An arginine at the end of a short helix is the landmark of this site, offering a binder a positive charge, a long flank to lean against and an exposed backbone carbonyl. It belongs to a VapC family toxin of a type II toxin-antitoxin system, from a Candidatus Bathyarchaeota archaeon.

Target sequence: MRELPSQVLVDADFFISILRGDELAGNALRLLDKALRGEVMLQTSSETYDDIISAYRSGGYTTEEIISLLSDIRSIPHRAIPITDEIALKAMELYAEHGGRGKLHYFDAFHIATAIKTQRPLITSDRYILENAERLGIKAIDLREV

Our starting point is a 70-residue minibinder with three helices.

Starting sequence: RRRRRRWRRRRTAEERKQARKNWKKNSELIKKEALESDGADEEAVEKVVALIDRINKINERYLKREERRQ

Backbone model:
Amino acid sequence: MRELPSQVLVDADFFISILRGDELAGNALRLLDKALRGEVMLQTSSETYDDIISAYRSGGYTTEEIISLLSDIRSIPHRAIPITDEIALKAMELYAEHGGRGKLHYFDAFHIATAIKTQRPLITSDRYILENAERLGIKAIDLREV
Amino acid sequence: RRRRRRWRRRRTAEERKQARKNWKKNSELIKKEALESDGADEEAVEKVVALIDRINKINERYLKREERRQ
Repeated sequence: MRELPSQVLVDADFFISILRGDELAGNALRLLDKALRGEVMLQTSSETYDDIISAYRSGGYTTEEIISLLSDIRSIPHRAIPITDEIALKAMELYAEHGGRGKLHYFDAFHIATAIKTQRPLITSDRYILENAERLGIKAIDLREV
Repeated sequence: RRRRRRWRRRRTAEERKQARKNWKKNSELIKKEALESDGADEEAVEKVVALIDRINKINERYLKREERRQ
């Protein structure tokens, strides 16, 4: 799993693992190293930003602290892929079919929809997505194996 | 999902201590691997090291912020 496609999507957990230094930070840093070497281009749905904003607001961070956090995230090399009306509709269709407790999460539906529309694989640590990638219509790569 | 619930909650002092240890270990390993990589040019290695150092400062800033909010 050391050879990756030239363009890949990451979810919010990629950025958070780097910023919090959790158990996946090493894998995330390896992926970032590959991006800096030009081996892959990292991309993420703009939903990543809304997910992170929502989480930190709930955690009691001020707007100013969140603006600083978003600036830090933007300093990690990636492209944000906007949520178009087509992607939003697809995301909700996916959620209606695959969503629920222990299944596809609301925010994850947008990452899946983006992967479908861009035809780019999603790097994730989410077990449900990894186990059900074919049913979801995407290629998924386990971050733990990077 | 579990990953969102995990990073949405406050970390304990012990978890923050472990995060600092994890970061130190991982950043040192990636820098070492970048310096030892065959075919890597000096400019690319410098970019990796600089970015990791900047992210380390960001990580420490967030850890300190979490400590003050306890």

The landmark is target R20, which binder R11 and E66 both reach. The binder's first helix lays W7 among target I16, I52, A55 and Y56, while the other two cover a hydrophobic stretch including target I18, L19, L29 and L36.

All structures and outcomes here are computed by a predictive model, and none is measured. Mutations are always in the binder, and each mutant is built on and compared with the template, the best design so far.

## Mutant 1: L29K, E66L

For the L29K and E66L mutant, binding is expected to be weaker than the template's. Binder L29 only grazes target R30, whereas binder E66 forms a salt bridge with target R20. Leucine cannot make that bridge, and lysine may bring like charges together. Either could matter, but the model cannot place this mutant reliably.

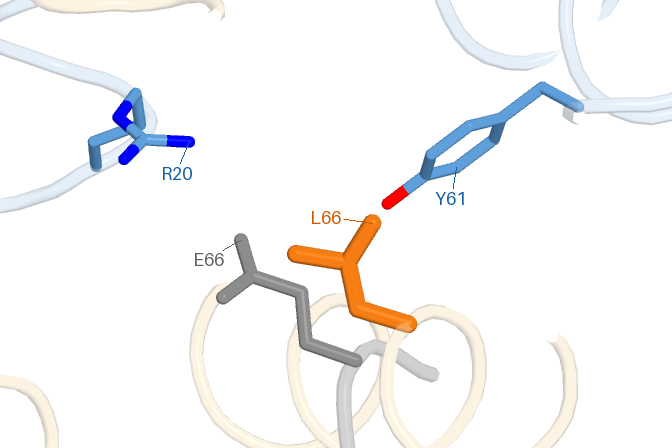
E66L near target R20 and Y61, with the mutant laid onto the earlier pose, the old side chain gray, the new one orange and target residues blue. The close-ups each come from a single predicted structure, whose polar contacts are dashed; only those that persist from model to model count as bonds in the text.

## Mutant 2: R1G

The predicted effect of R1G is that binding gets neither stronger nor weaker. The binder's terminal arginine just brushes target G102, and glycine makes no lasting contact. So loosely engaged a side chain seems dispensable. The template is unchanged.

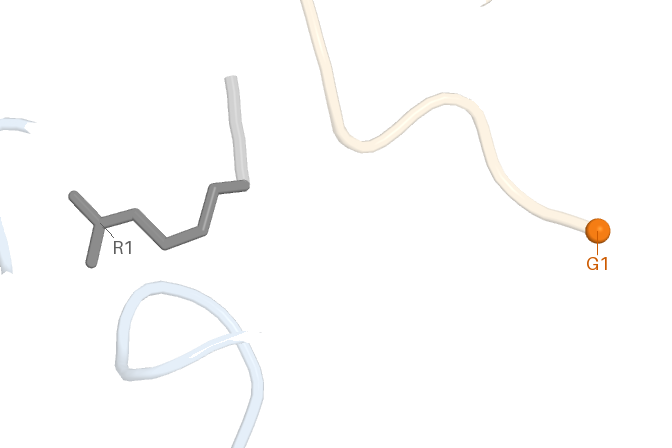
R1G, with the old binder laid onto the new pose and no target residue close enough to draw.

## Mutant 3: R8K, R11K

With R8K and R11K, the complex is predicted to be less stable. In the template, binder R8 pairs with target D51 and rests on A55, while binder R11 lies along target R20 and hydrogen-bonds to its backbone. Lysine keeps the charge but lacks arginine's flat, multi-donor tip, which may matter at either position. The mutant's pose is too uncertain to tell.

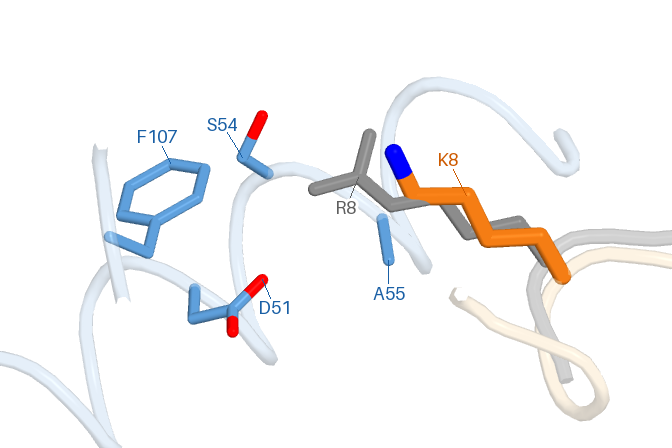
R8K beside target D51, S54, A55 and F107.

## Mutant 4: I58V

With I58V, the binder is expected to hold the target about as firmly. In the third helix, isoleucine leans against target D72; valine does too, and also meets L19. The smaller branched side chain apparently suffices but offers no advantage, so I58 stays.

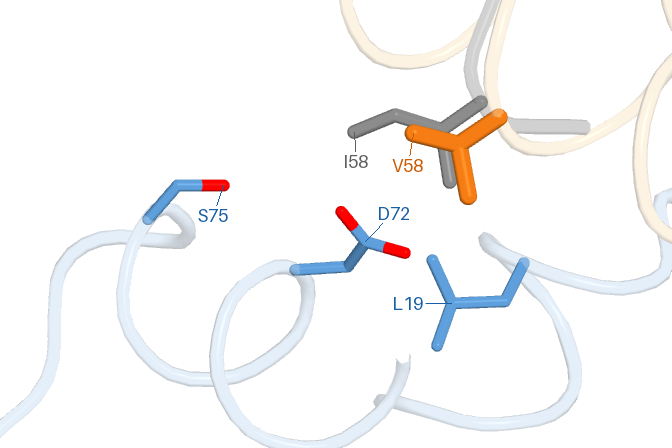
I58V beside target L19, D72 and S75.

## Mutant 5: R69H

R69H gives a binder that is predicted to be tighter than the template. Near the binder's C terminus, arginine touches target Y61, bonds to the G60 backbone and pairs with E65. Histidine holds none of these steadily, but binder R65 now engages G60 and E65, and binder Y62 reaches Y61. Perhaps the two arginines were competing for the same partners. This mutant becomes the template.

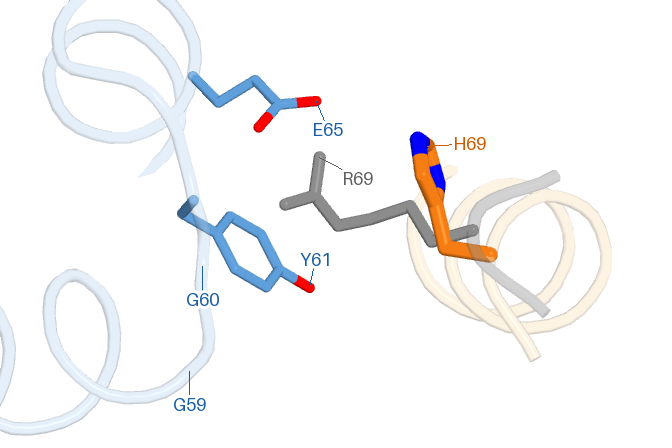
R69H near target G59, G60, Y61 and E65.

## Mutant 6: W7E, I58Y

For W7E with I58Y, binding is expected to be much weaker. Binder W7 hydrogen-bonds to target D13 and nestles among I16, R20, D51, I52, A55 and Y56, while binder I58 touches target L19 and D72. No trustworthy pose emerges. Putting a negative charge in a partly hydrophobic pocket beside aspartates is a plausible cause, though the bulky tyrosine may contribute.

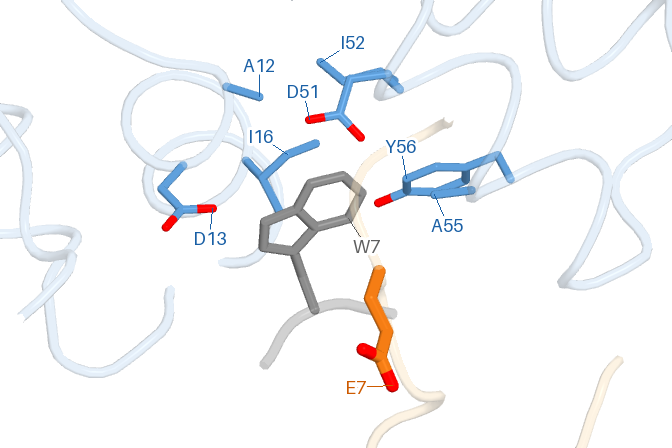
W7E, laid onto the earlier pose, among target D13, I16, D51, I52, A55 and Y56.

## Mutant 7: R4S, N59L, E66L

The computed effect of R4S, N59L and E66L is that binding gets far weaker. Binder R4 lies against target H105 and pairs with D108, binder N59 bonds to the backbone of target L19 and R20, and binder E66 pairs with target R20. Serine is short and uncharged, and leucine's side chain cannot hydrogen-bond. With no dependable model of the complex, we cannot apportion the loss.

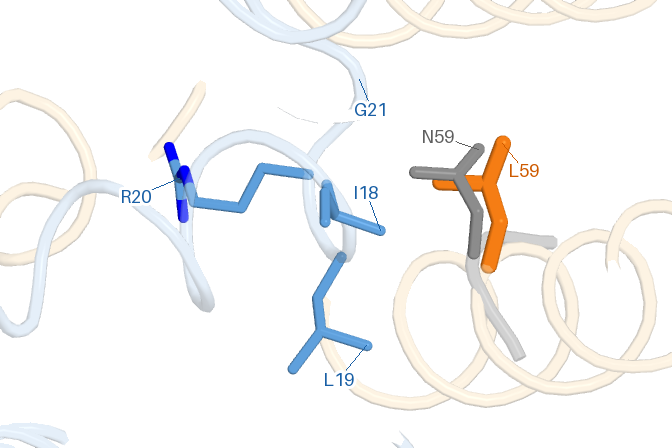
N59L beside target I18, L19, R20 and G21.

## Mutant 8: R6L, L29I, E66H

If the binder acquires R6L, L29I and E66H, the complex is predicted to be far less stable. Binder R6 sits among target D13, D22 and E23 and hydrogen-bonds to S17, a setting poorly suited to leucine. Histidine removes the charge that binder E66 offers target R20, while binder L29 has little contact to lose. The pose is again unresolved, and E66 has yet to be changed alone.

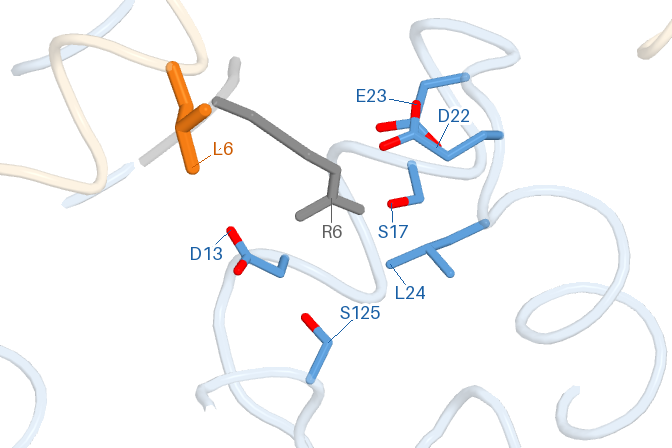
R6L near target D13, S17, D22 and E23.

## Mutant 9: E33L

With E33L, the binder is predicted to hold the target less firmly. This glutamate in the second helix forms a salt bridge with target R30, whereas leucine only skims target R37. The bridge from binder R8 to target D51 also disappears. The simplest reading is that this basic patch favors an acidic partner.

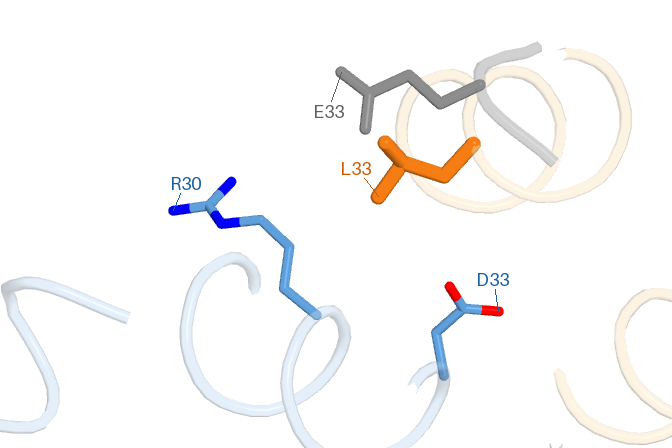
E33L beside target R30 and D33.

## Mutant 10: N22F

N22F leaves the modelled binder looser than the template. The asparagine, in the second helix, hovers at target G21, D22 and E23. Phenylalanine presses against D22, E23, A25 and G26, while binder R5 loses its bridge to target D13. More contact need not help: an acidic loop is probably a poor home for a hydrophobic ring.

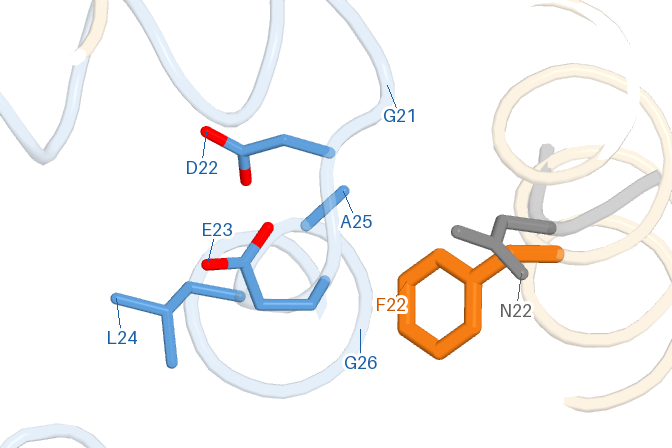
N22F beside target G21, D22, E23, A25 and G26.

## Mutant 11: S37D, V48I

For S37D with V48I, binding is expected to be much stronger. In a binder loop, S37 has no regular partner, but aspartate forms a salt bridge with target R37. In the third helix, isoleucine keeps valine's contact with target L36 and extends to R37. Binder R9 and N22 also gain hydrogen bonds to the target's R20 to D22 backbone. Charge pairing and added packing may both help, and both mutations enter the template.

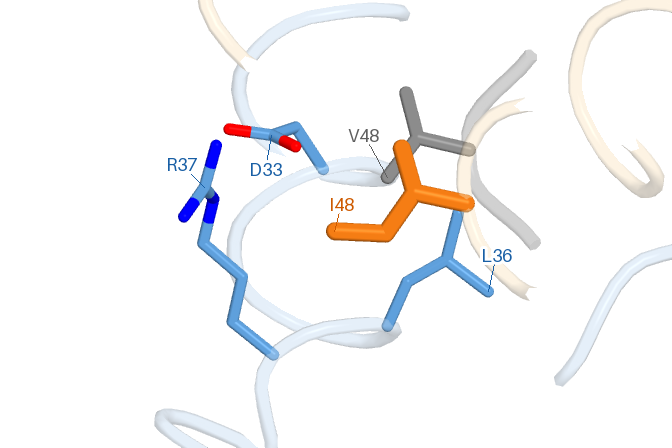
V48I beside target D33, L36 and R37.

## Mutant 12: R2M, R3N, R5A

The predicted effect of R2M, R3N and R5A is that binding gets weaker. Binder R2 has no stable partner and R3 sits near the like charge of target R101; their replacements make only glancing contacts. Binder R5, however, bridges to target D13, D51 and D108, and alanine reaches none of them. That is the likeliest cost, although it is not tested alone.

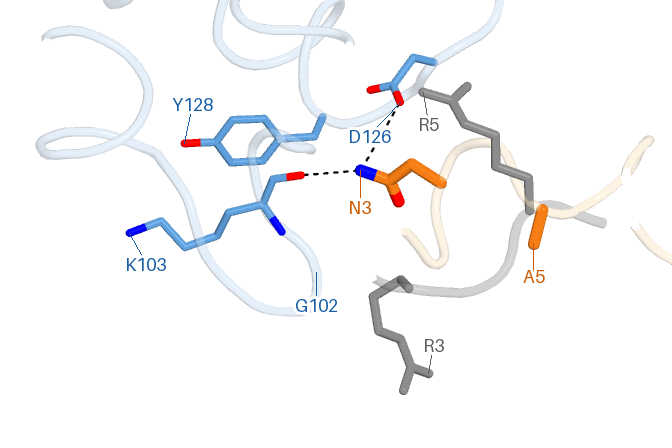
R3N and R5A, with the old binder laid onto the new pose, near target G102, K103, D126 and Y128.

## Mutant 13: L29F, I48A

With L29F and I48A, the predicted complex is about as stable as before. Phenylalanine gives up leucine's faint contact with target R30, and alanine still touches target L36 but not R37. This hints that mutant 11 owes more to its aspartate than its isoleucine, though L29F clouds the comparison. Neither mutation is kept.

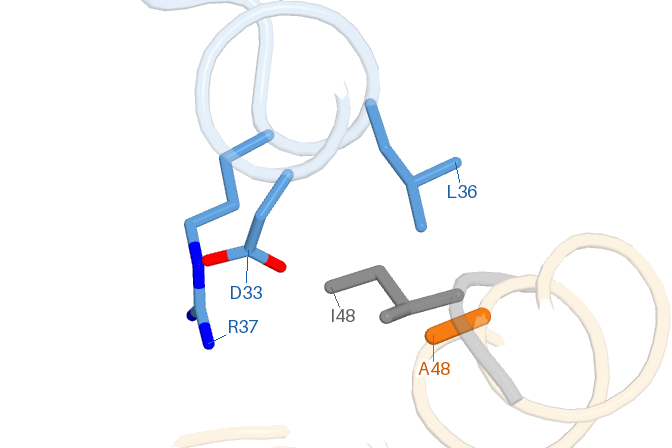
I48A beside target D33, L36 and R37.

## Mutant 14: I30V

With I30V, the modelled binder holds the target less firmly. In the second helix, isoleucine spans target L29, R30 and D33, while valine here reaches only L29. Binder R54 also loses a hydrogen bond to target S75. The missing methyl group may cost packing in this template, although contacts shift elsewhere too.

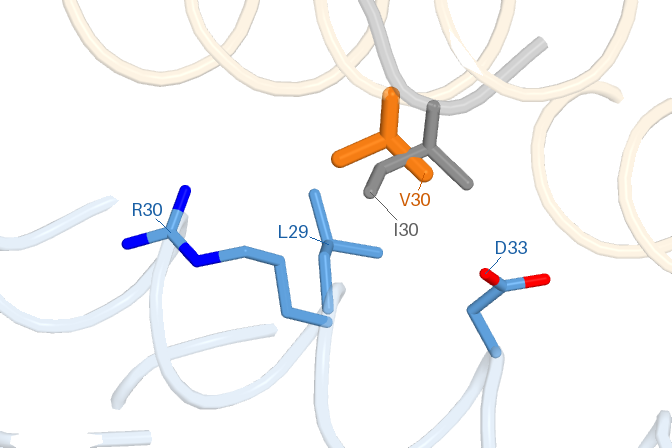
I30V beside target L29, R30 and D33.

## Mutant 15: E33Q, A34M

E33Q with A34M is predicted to be far looser than the template. Glutamine has glutamate's shape without its charge, and the bridge to target R30 vanishes. Methionine lies against target R37, which alanine scarcely reaches, and the bonds from binder R9 and N22 to the target backbone go. The result agrees with E33L in pointing to the charge, but methionine may add to the loss.

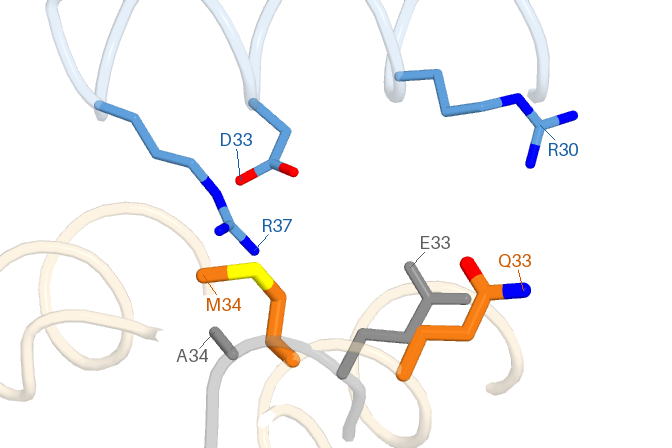
E33Q and A34M beside target R30, D33 and R37.

## Mutant 16: R9S, L51V

For R9S with L51V, binding is expected to be far weaker. Binder R9 has a backbone hydrogen bond with target R20; serine instead meets target A55, Y56 and Y61. Binder L51 touches target L36 and P77, but the shorter valine loses P77. The whole pose moves, and binder R5 parts from target D13 and D108. Either mutation could be unseating the binder.

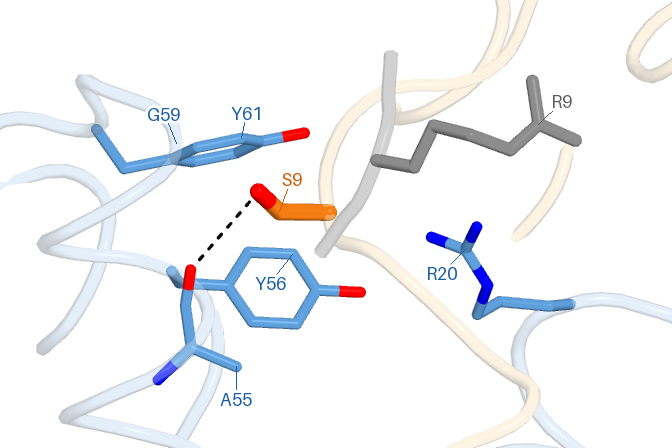
R9S, with the old binder laid onto the new pose, near target R20, A55, Y56, G59 and Y61.

## Mutant 17: R3K, N59Q, R65L

The computed effect of R3K, N59Q and R65L is that binding gets stronger. Lysine no longer crowds the positive charge of target R101. Glutamine keeps asparagine's bond to the target I18 backbone and trades the bond to L19 for packing. Leucine rests against target E65, giving up arginine's contacts with Y61 and S68. Binder W7 also regains target I52 and Y56. Reduced repulsion or better packing could explain the gain, and all three mutations join the template.

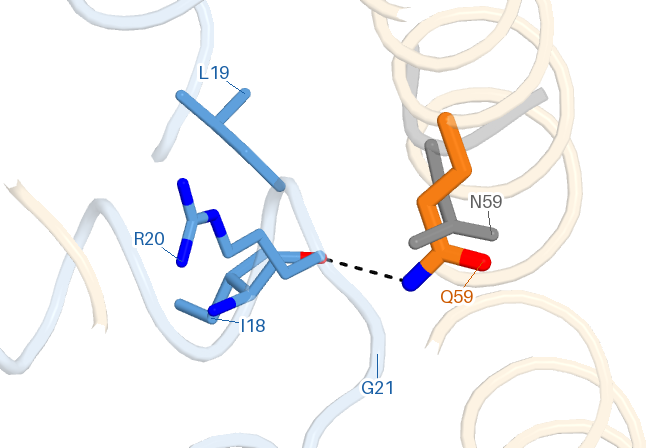
N59Q beside target I18, L19, R20 and G21.

## Mutant 18: R8I, I30V, R68K

With R8I, I30V and R68K, the complex is expected to be about as stable as before. Isoleucine at binder position 8 keeps target A55 but loses the D51 bridge. Valine this time retains both target L29 and R30, and lysine preserves arginine's bridge to target E65. A new bridge from binder K3 to target D126 may offset a loss. The template stands.

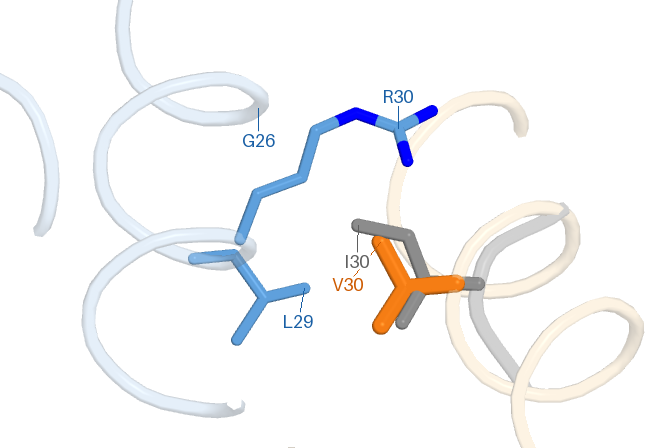
I30V beside target G26, L29 and R30.

## What this target wants

The best design is mutant 17, which carries R3K, S37D, V48I, N59Q, R65L and R69H. Its interface is modelled with confidence, and its predicted binding is far stronger than the starting design's.

Final sequence: RRKRRRWRRRRTAEERKQARKNWKKNSELIKKEALEDDGADEEAVEKIVALIDRINKIQERYLKLEERHQ

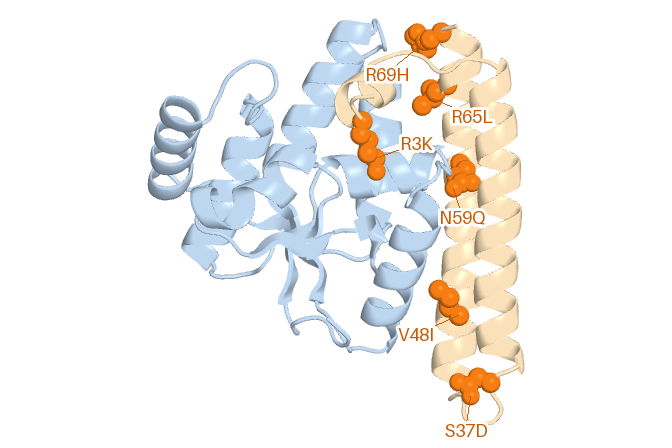
The final complex, with the target pale blue, the binder pale orange and side chains that differ from the start shown as orange spheres.

The predictions favor matching the site's charges. Target R30 and R37 suit acids at binder positions 33 and 37, with the clearest evidence for E33. The acidic patch around target D13, D51 and D108 suits the arginines of the first helix, although R8 can be replaced in at least one combination.

Between the charges, they favor hydrophobic packing: tryptophan at binder position 7 against target I16, I52, A55 and Y56, isoleucine at 30 against target L29, and leucine at 51 against target L36 and P77. Positions 48 and 58 appear to tolerate smaller side chains. Around target R20, the favored design offers hydrogen bonds, through binder R11 and Y62 and from Q59 to the nearby I18 backbone. At binder position 69, histidine fares better than arginine.

The predictions argue against neutralizing E33, placing a large hydrophobic ring at binder position 22, or stripping the first helix of its charge. Replacing W7 or E66 also looks risky, though each is only tested alongside other mutations.